# Substitutions in an antibody against succinate dehydrogenase assembly factor 2

The surface this antibody Fv covers on succinate dehydrogenase assembly factor 2, from Alphaproteobacteria, is largely helical and runs into a C-terminal loop. It mixes hydrophobic side chains with charged ones and exposed backbone. Every structure and binding effect described here is computed, and none is measured.

Target sequence: MAEDLSRVQRLKYRAWRRGMRECDLVLGAFADVRLVGMSDAELDAFEALMEAPDDQLWTWILGTVEPDPEFAGPMLDQVIAFGREDLS

Starting antibody: VH: EVQLVESGGGLVQPGGSLRLSCAASGFTSHLIKTHWVRQAPGKGLEWVASIRRYPVEISYADSVKGRFTISADTSKNTAYLQMNSLRAEDTAVYYCARGGFEIPEFGVMVYWGQGTLVTVSS VL: DIQMTQSPSSLSASVGDRVTITCRASQSNDDYFAWYQQKPGKAPKLLIYSASTLQSGVPSRFSGSRSGTDFTLTISSLQPEDFATYYCQQYDDDTYTFGQGTKVEIK

Computed backbone of the complex, before any changes:
């Protein structure tokens, strides 16, 4: 439990510090809202997704380029959907 | 197809208050910033305030801090500018502007309303 | 806190001329700069964002560039419809600072 919360906090920190403002904002905000509820398998998927280069990740979030199959999947779909949501 | 419509401008005495509204239609996201920008007669553009709904970020120009408050009502897709302690130098056309999801940082002012005139005079 | 110094404040030029407008930021800033066009009685219109990226629908005769803290808008061949006032803008961090504007008049 404490180890899982520590992992979540480390992943949030990494998500906010990618270096490209758009990706920082989308991934960081997503992490703040969603990571605490994730299983270990989901956290593994999020961590793997964070290896994507920012300039490519941004094109997938915009929908101008189809995602690289290496990074495609449910986790990326959730990130894209989050960026397009209108949260209350 | 995003459209912004400002309302609430008018004549008000110095020291008075006024609330501007910016009703938006079309696509929106919690990441997209909404801005107020004003332009005094014959003068240039002056940024006034900005808001992002989540993660929450609110910022003001020094000239209006403590007097103006920006807010948003997500249920109505509307942003507001509450202007208190108005001064003659606040006389301007007030524009609502908004970022676009397709534009980096979500805060570049892609969409603009038509403006609403605020006149502060005795 | 970034201040934008825009020059010139006005200019007159003929149709077909190459026009250059410059903004200088008071602090180092990446490519977080935009250019806007405003015609009398109208809201501003975005021309350029990220220093050099042309907004959709904007004619290709408009271009933007950056050299350090100096940002340049160029109109390669001025057209009659380009009579307007142009503003640069910094949008870094949580502030959005406009330059003073450049009025372009067609001879």
């Amino acid at each position: 439990m404490a180890e899982d919360l520590s992992r979540v906090q480390r992943l949030k920190y990494r998500a906010w510090r990618r270096g490209m403002r758009e990706c920082d904002l989308v991934l960081g905000a997503f992490a703040d809202v969603r990571l605490v509820g994730m299983s270990d398998a989901e956290l593994d998927a999020f961590e793997a997704l964070m290896e994507a280069p920012d300039d490519q990740l941004w094109t997938w979030i915009l929908g101008t380029v189809e995602p690289d199959p290496e990074f495609a999947g449910p986790m990326l779909d959730q990130v894209i959907a989050f960026g397009r949501e209108d949260l209350s | 197809e995003v459209q912004l419509v400002e309302s609430g401008g008018g004549l008000v005495q110095p020291g008075g208050s006024l609330r501007l509204s910016c009703a938006a239609s079309g696509f929106t996201s919690h990441l997209i910033k909404t801005h107020w920008v004003r332009q005094a007669p014959g003068k240039g553009l002056e940024w006034v305030a900005s808001i992002r709904r989540y993660p929450v970020e609110i910022s003001y120009a020094d000239s209006v801090k403590g007097r103006f408050t920006i807010s948003a009502d997500t249920s109505k897709n509307t942003a507001y500018l509450q202007m208190n302690s108005l001064r003659a130098e606040d006389t301007a056309v007030y524009y609502c502007a908004r970022g676009g999801f397709e534009i980096p940082e979500f805060g570049v002012m892609v969409y603009w309303g038509q403006g609403t005139l605020v006149t502060v005079s005795s | 806190d970034i201040q934008m110094t825009q020059s010139p404040s006005s200019l007159s030029a003929s149709v077909g001329d190459r026009v250059t407008i410059t903004c200088r930021a008071s602090q180092s800033n990446d490519d977080y700069f935009a250019w806007y066009q405003q015609k009398p009685g109208k809201a501003p219109k975005l021309l350029i964002y990220s220093a050099s990226t042309l907004q959709s629908g904007v004619p290709s005769r408009f271009s933007g560039s950056r050299s350090g803290t100096d940002f340049t808008l160029t109109i390669s061949s001025l057209q009659p419809e380009d009579f307007a006032t142009y503003y640069c803008q910094q949008y870094d961090d949580d502030t959005y600072t406009f330059g003073q504007g450049t009025k372009v008049e067609i001879k």

Numbering is sequential along each chain. At the start, heavy-chain CDR-H1 lies along target F82 to L87, while CDR-H2 reaches target W16, A29, V33 and D86. CDR-H3 meets a patch that includes target L25, V26, W58 and L62, and the light chain gathers around target R21. Each mutant is compared with the parent, the best design up to that point.

## Heavy-chain L31P and F106I

In the computational screen, heavy-chain L31P with F106I is predicted to weaken binding greatly. In the parent, heavy-chain L31 touches target L25 and G83, and heavy-chain F106 rests against target L25, V26 and W58. The mutant cannot be placed reliably on the target. Proline may distort CDR-H1, or the branched isoleucine may fit poorly in CDR-H3.

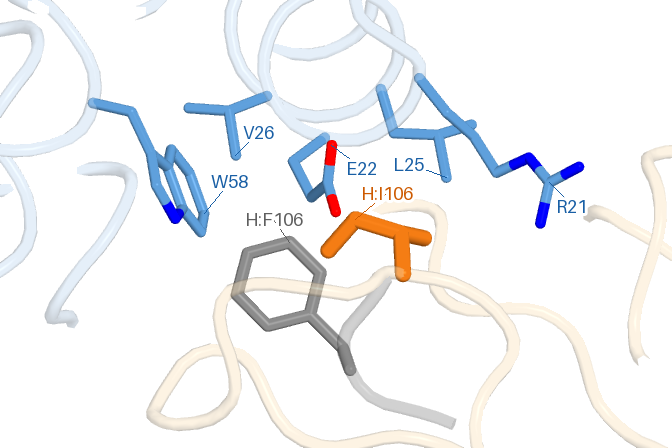
Heavy-chain F106I near target R21, E22, L25, V26 and W58, with the old side chain gray, the new one orange and target residues blue. Here and below, any dashes link polar atoms that lie close in one sampled model; the text goes by what most predictions agree on, which may be fewer bonds.

## Light-chain Y91D

Scoring of light-chain Y91D places its predicted binding above the parent's. The CDR-L3 tyrosine only grazes target R21, whereas aspartate forms a salt bridge with it. Light-chain Y32 also gains a hydrogen bond to target E22, and some heavy-chain contacts shift. Pairing a carboxylate with the positive arginine is the likely benefit. This mutant becomes the parent.

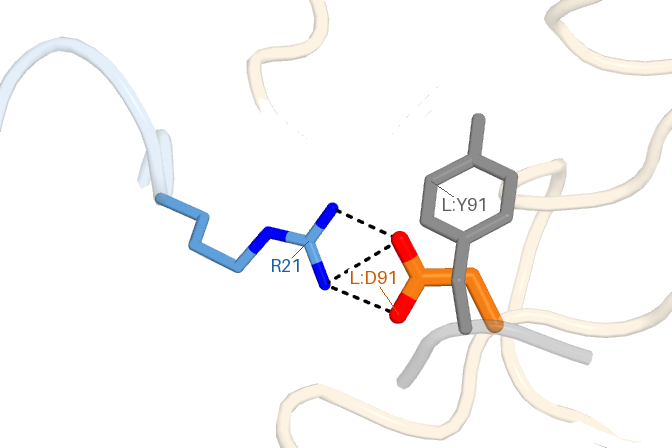
Light-chain Y91D beside target R21.

## Heavy-chain H30Y and P55A

Heavy-chain H30Y with P55A yields a binder predicted to grip far less firmly than the parent. Tyrosine keeps much of the histidine's contact with the target's terminal loop but loses its hydrogen bond to the backbone of target F82. In CDR-H2, alanine gives up the proline's contacts with target W16 and A29. Either loss could account for the drop.

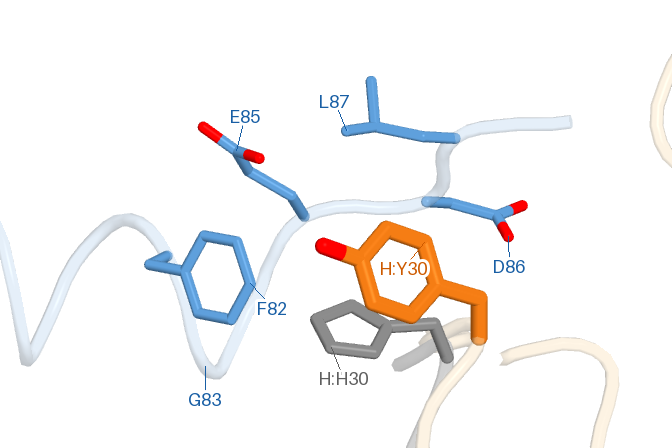
Heavy-chain H30Y with target F82, G83, E85, D86 and L87.

## Heavy-chain F27Q and F101K

Heavy-chain F27Q with F101K is predicted to leave binding about unchanged. Glutamine lets go of target R84. Lysine gives up the CDR-H3 ring's contacts with target I61, L62 and G83, but stays against target R84 and hydrogen-bonds to its backbone. New polar bonds, including one from the backbone of heavy-chain P104 to target W58, may offset the lost packing. The parent is retained.

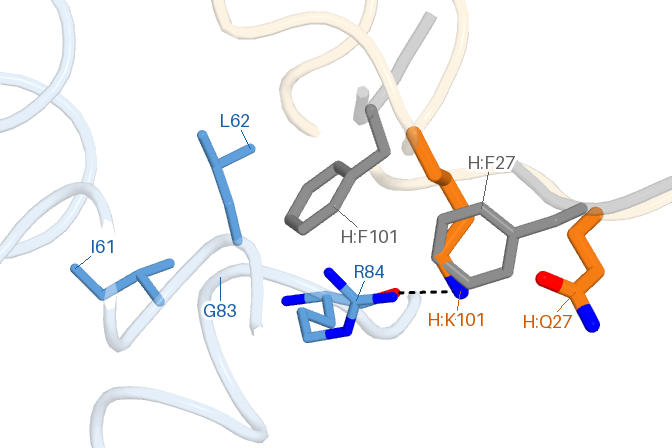
Heavy-chain F101K and F27Q with target I61, L62, G83 and R84.

## Heavy-chain E105V and F106L

Heavy-chain E105V with F106L scores above the parent in predicted binding. Valine, like the glutamate, hardly reaches the target, but it removes a negative charge near target E22. Leucine keeps the backbone hydrogen bond to target E22 and the contact with target W58, while releasing target L25 and V26. The backbone of heavy-chain P104 gains a bond to target W58. Less repulsion or a better-seated loop could explain the gain, and both substitutions are carried forward.

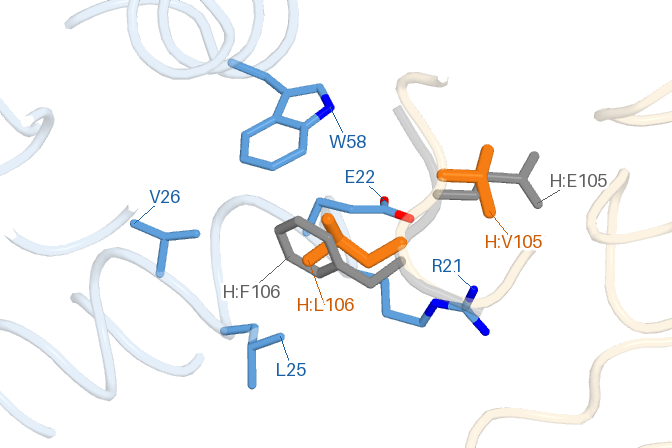
Heavy-chain F106L and E105V with target R21, E22, L25, V26 and W58.

## Heavy-chain R53Y

Heavy-chain R53Y gives a binder with a weaker predicted grip than the parent. The CDR-H2 arginine forms a salt bridge with target D86, and tyrosine trades this for contact with target L87. Hydrogen bonds from heavy-chain S29 and L106 also disappear. A neutral ring seems a poor replacement for a positive charge here.

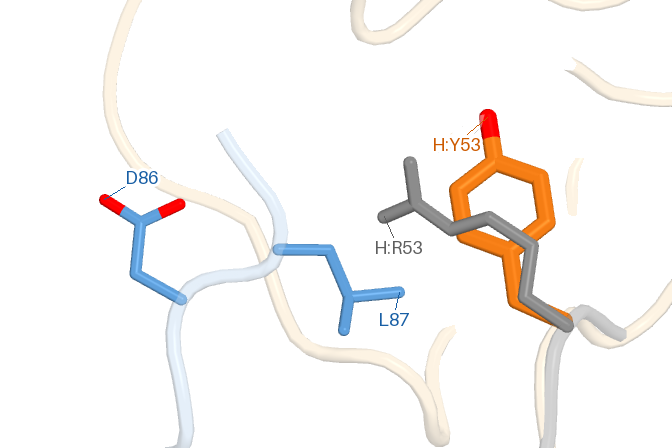
Heavy-chain R53Y with target D86 and L87.

## Heavy-chain R53K and G107R

The screen predicts much weaker binding for heavy-chain R53K with G107R. No dependable complex emerges, so the fate of the salt bridge to target D86 is unknown. Lysine preserves the charge, whereas arginine adds bulk at a CDR-H3 glycine that has no lasting contact with the target. It may disturb the loop's shape, though the pair does not isolate that effect.

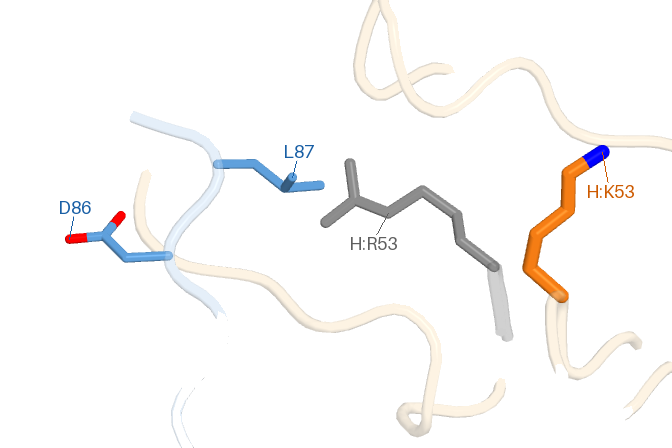
Heavy-chain R53K near target D86 and L87.

## Light-chain D94N

Scoring puts light-chain D94N about level with the parent in predicted binding. Neither aspartate nor asparagine engages the target consistently. The charge at this CDR-L3 position seems to matter little, and the parent is kept.

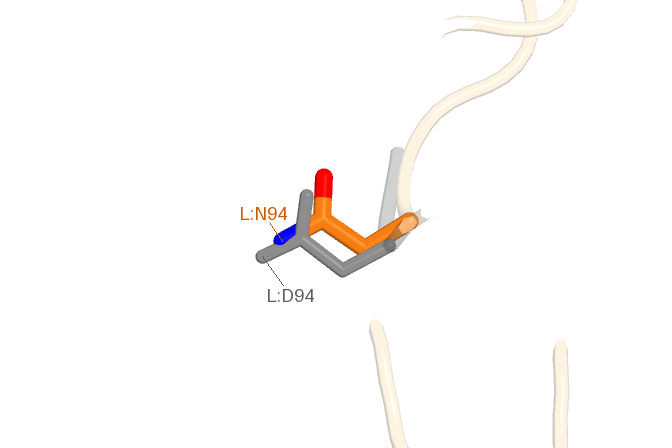
Light-chain D94N, with no target residue close enough to draw.

## Heavy-chain S29K, Y54R and F101Y

Heavy-chain S29K, Y54R and F101Y together yield a binder expected to hold far less firmly. In the parent, the serine hydrogen-bonds to the backbone of target G83 and E85, the tyrosine lies against target V33 and F82, and the phenylalanine meets target L62, G83 and R84. The mutant's position on the target is unresolved. Two long cations may fit badly where a small polar group and a ring sit, but no single substitution can be blamed.

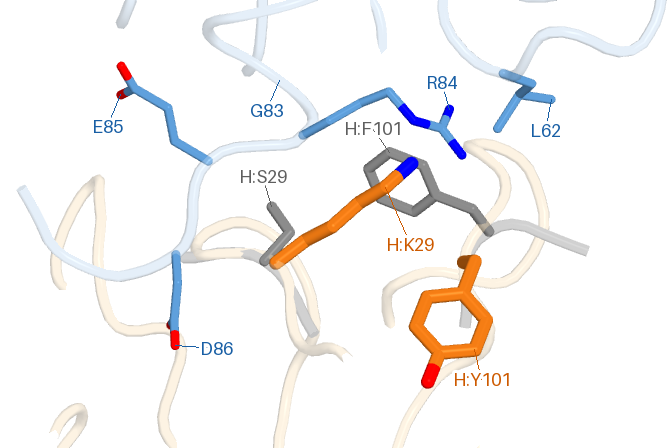
Heavy-chain S29K and F101Y, laid onto the parent's pose, with target L62, G83, R84, E85 and D86.

## Heavy-chain F101L and V105L, light-chain D91N

Heavy-chain F101L and V105L with light-chain D91N are predicted to weaken binding sharply. Again there is no trustworthy complex. Asparagine lacks the charge for the parent's salt bridge with target R21, which is a plausible cause. The leucines also remove a ring beside target L62 and add bulk near target R21 and E22.

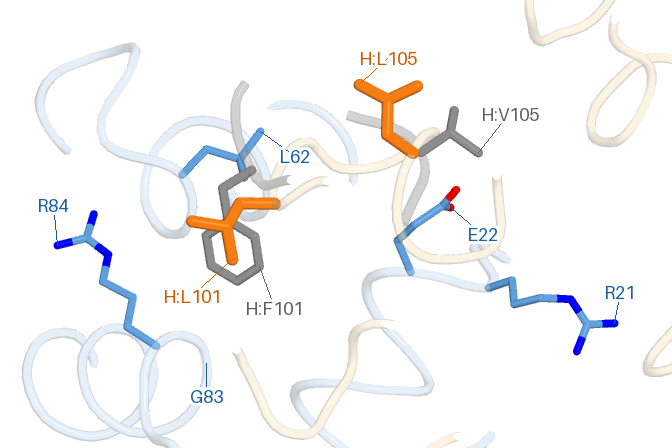
Heavy-chain F101L and V105L near target R21, E22, L62, G83 and R84.

## Heavy-chain Y54F

Heavy-chain Y54F ranks about even with the parent in predicted binding. Phenylalanine keeps the contacts with target V33 and F82 and adds target L87. The hydroxyl appears dispensable among these nonpolar neighbors, but removing it brings no clear gain, so the tyrosine stays.

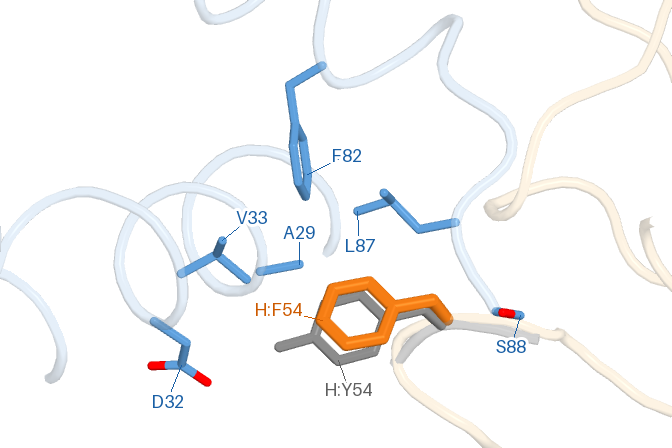
Heavy-chain Y54F with target A29, D32, V33, F82, L87 and S88.

## Heavy-chain F27Y and F101E

Heavy-chain F27Y with F101E produces a far looser predicted grip. Tyrosine stays against target R84 and adds a hydrogen bond to its backbone. Glutamate loses the ring's contacts with target L62, G83 and R84, and makes no salt bridge with that arginine. Backbone bonds from heavy-chain P104 and L106 vanish too. A poorly seated CDR-H3 is the likelier cause, although neither substitution is tested alone.

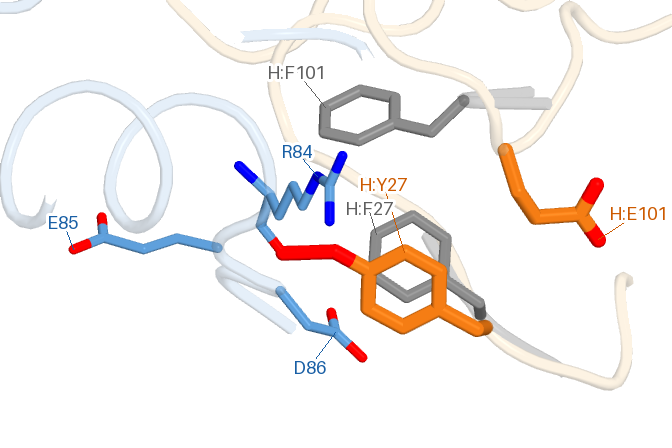
Heavy-chain F101E and F27Y with target R84, E85 and D86, the parent laid onto the mutant's pose.

## Heavy-chain Y54V

In the screen, heavy-chain Y54V is predicted to weaken binding. Valine loses target V33 and F82 and touches target L87 and S88 instead. Since phenylalanine is tolerated here, the trouble is probably a side chain too short to reach the hydrophobic patch around target F82.

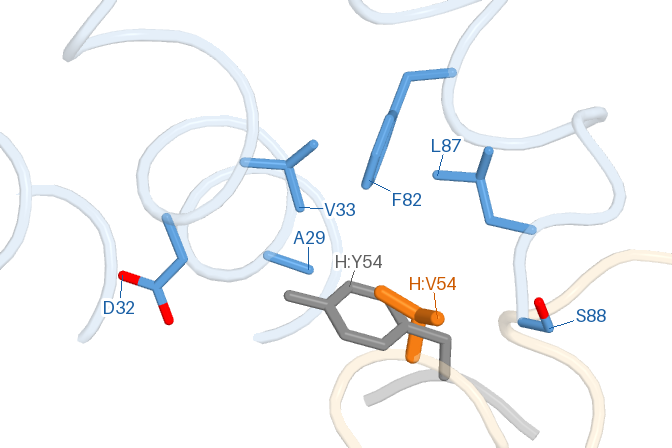
Heavy-chain Y54V with target A29, D32, V33, F82, L87 and S88.

## Heavy-chain S29I, R53K and P104A

Scoring places heavy-chain S29I, R53K and P104A together far below the parent in predicted binding. The mutant finds no convincing placement. Isoleucine lacks the hydroxyl with which serine can bond to the target's backbone, and alanine may loosen CDR-H3 where the proline's backbone meets target W58. Lysine keeps the charge facing target D86, and its role cannot be separated from theirs.

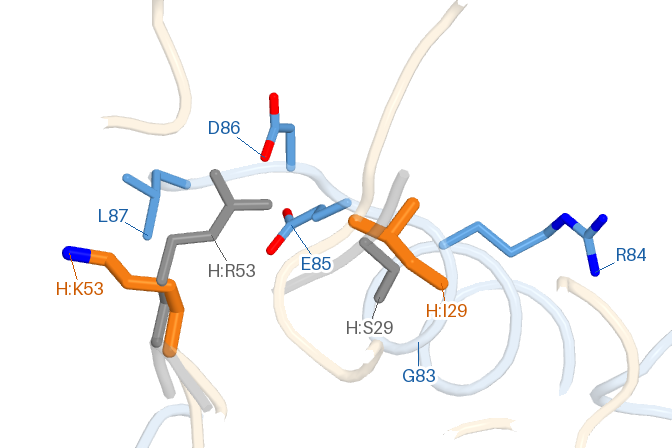
Heavy-chain S29I and R53K, laid onto the parent's pose, with target G83, R84, E85, D86 and L87.

## Heavy-chain R53K and Y54L, light-chain D93S

Heavy-chain R53K and Y54L with light-chain D93S yield a binder predicted to grip more firmly than the parent. Lysine keeps the salt bridge to target D86 and also leans on target L87. Leucine exchanges target V33 for L87 while still reaching target F82, and the backbone of heavy-chain H30 gains a bond to target D86. Serine gives up a salt bridge to target R21, which light-chain D91 still pairs with.

A closer fit around the target's terminal loop may explain the gain, though the credit is shared. Lysine at heavy-chain 53 is evidently acceptable in this setting. All three substitutions enter the parent.

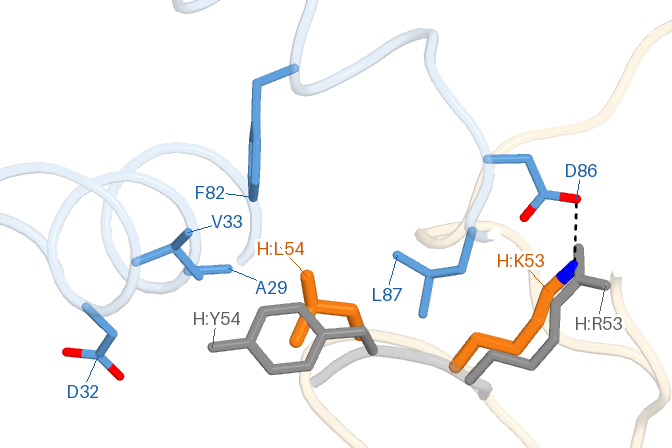
Heavy-chain Y54L and R53K with target A29, D32, V33, F82, D86 and L87.

## Light-chain Y32W

Light-chain Y32W is predicted to reduce binding greatly. The CDR-L1 tyrosine lies against target R21 and hydrogen-bonds to target E22, while the tryptophan mutant has no reliable bound arrangement. The larger ring lacks the hydroxyl and may crowd this charged site.

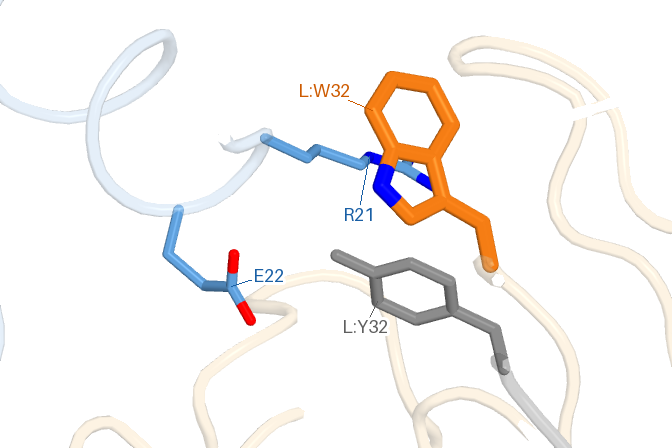
Light-chain Y32W near target R21 and E22.

## Heavy-chain K53R and L54F

Heavy-chain K53R with L54F scores below the parent in predicted binding. Arginine keeps the salt bridge to target D86 but loses target L87, while phenylalanine adds target V33. Heavy-chain H30 loses its backbone bond to target D86, and heavy-chain P55 leaves target W16. The lysine and leucine pair appears to seat the neighboring residues better than this bulkier pair does.

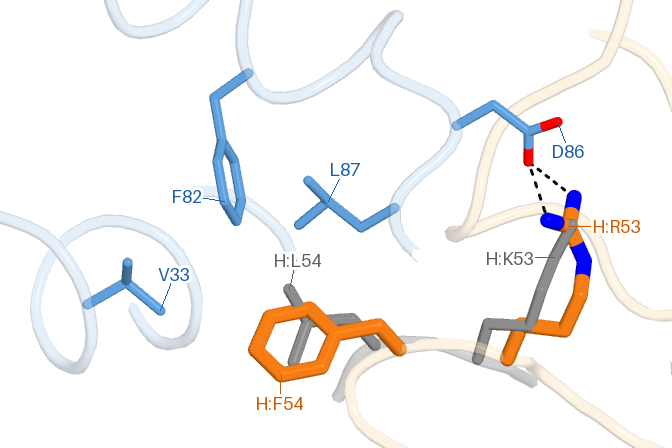
Heavy-chain L54F and K53R with target V33, F82, D86 and L87.

## Heavy-chain F27Q

Heavy-chain F27Q alone yields a binder expected to hold much less firmly than the parent. Glutamine loses the ring's contact with target R84. Heavy-chain H30 also releases target D86, and heavy-chain K53 releases target L87, suggesting that the ring helps position the binder along this stretch. The same substitution is tolerated alongside heavy-chain F101K in an earlier parent, perhaps because that lysine bonds to target R84, so its cost seems to depend on context.

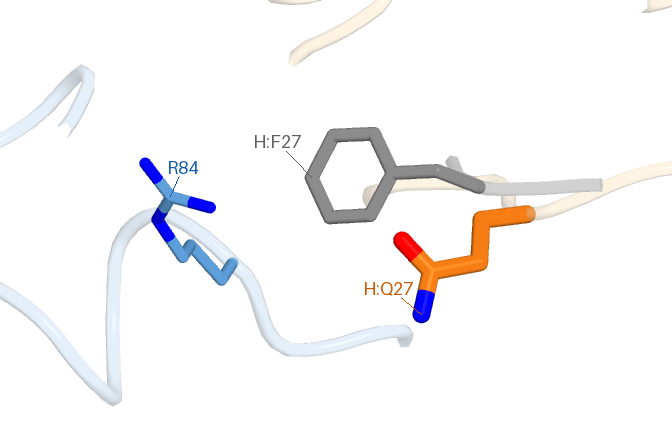
Heavy-chain F27Q beside target R84.

## The resulting design

The best design carries heavy-chain R53K, Y54L, E105V and F106L with light-chain Y91D and D93S. Its predicted binding is far better than that of the starting antibody, though the modelled interface is only moderately certain.

Final antibody: VH: EVQLVESGGGLVQPGGSLRLSCAASGFTSHLIKTHWVRQAPGKGLEWVASIRKLPVEISYADSVKGRFTISADTSKNTAYLQMNSLRAEDTAVYYCARGGFEIPVLGVMVYWGQGTLVTVSS VL: DIQMTQSPSSLSASVGDRVTITCRASQSNDDYFAWYQQKPGKAPKLLIYSASTLQSGVPSRFSGSRSGTDFTLTISSLQPEDFATYYCQQDDSDTYTFGQGTKVEIK

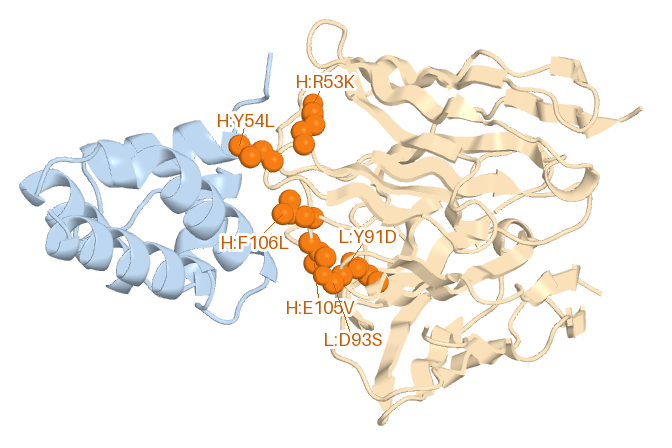
The whole final complex, with the target pale blue, the binder pale orange and side chains that differ from the start as orange spheres.

## What this target wants from a binder

Around target R21 and E22, the predictions favor aspartate at light-chain 91 for a salt bridge and tyrosine at light-chain 32 for packing and a hydrogen bond. The acids at light-chain 93 and 94 appear dispensable. In CDR-H3, valine at heavy-chain 105 and leucine at 106 are favored as a pair, with the backbone of heavy-chain P104 and L106 bonding to target W58 and E22.

Along target F82 to L87, the favored design keeps heavy-chain S29 and H30 for hydrogen bonds to the backbone, and heavy-chain F27 and F101 against target R84. Target D86 calls for a positive charge at heavy-chain 53, and target F82 for a nonpolar side chain of enough reach at heavy-chain 54. Lysine with leucine is the best pairing tried, next to the retained heavy-chain P55.

The predictions argue against tryptophan at light-chain 32, tyrosine at heavy-chain 53, valine at heavy-chain 54, and a lone glutamine substitution at heavy-chain 27. They also counsel caution with glutamate at heavy-chain 101 and with replacing heavy-chain S29, H30 or the loop prolines and glycine, although that evidence comes only from combined substitutions.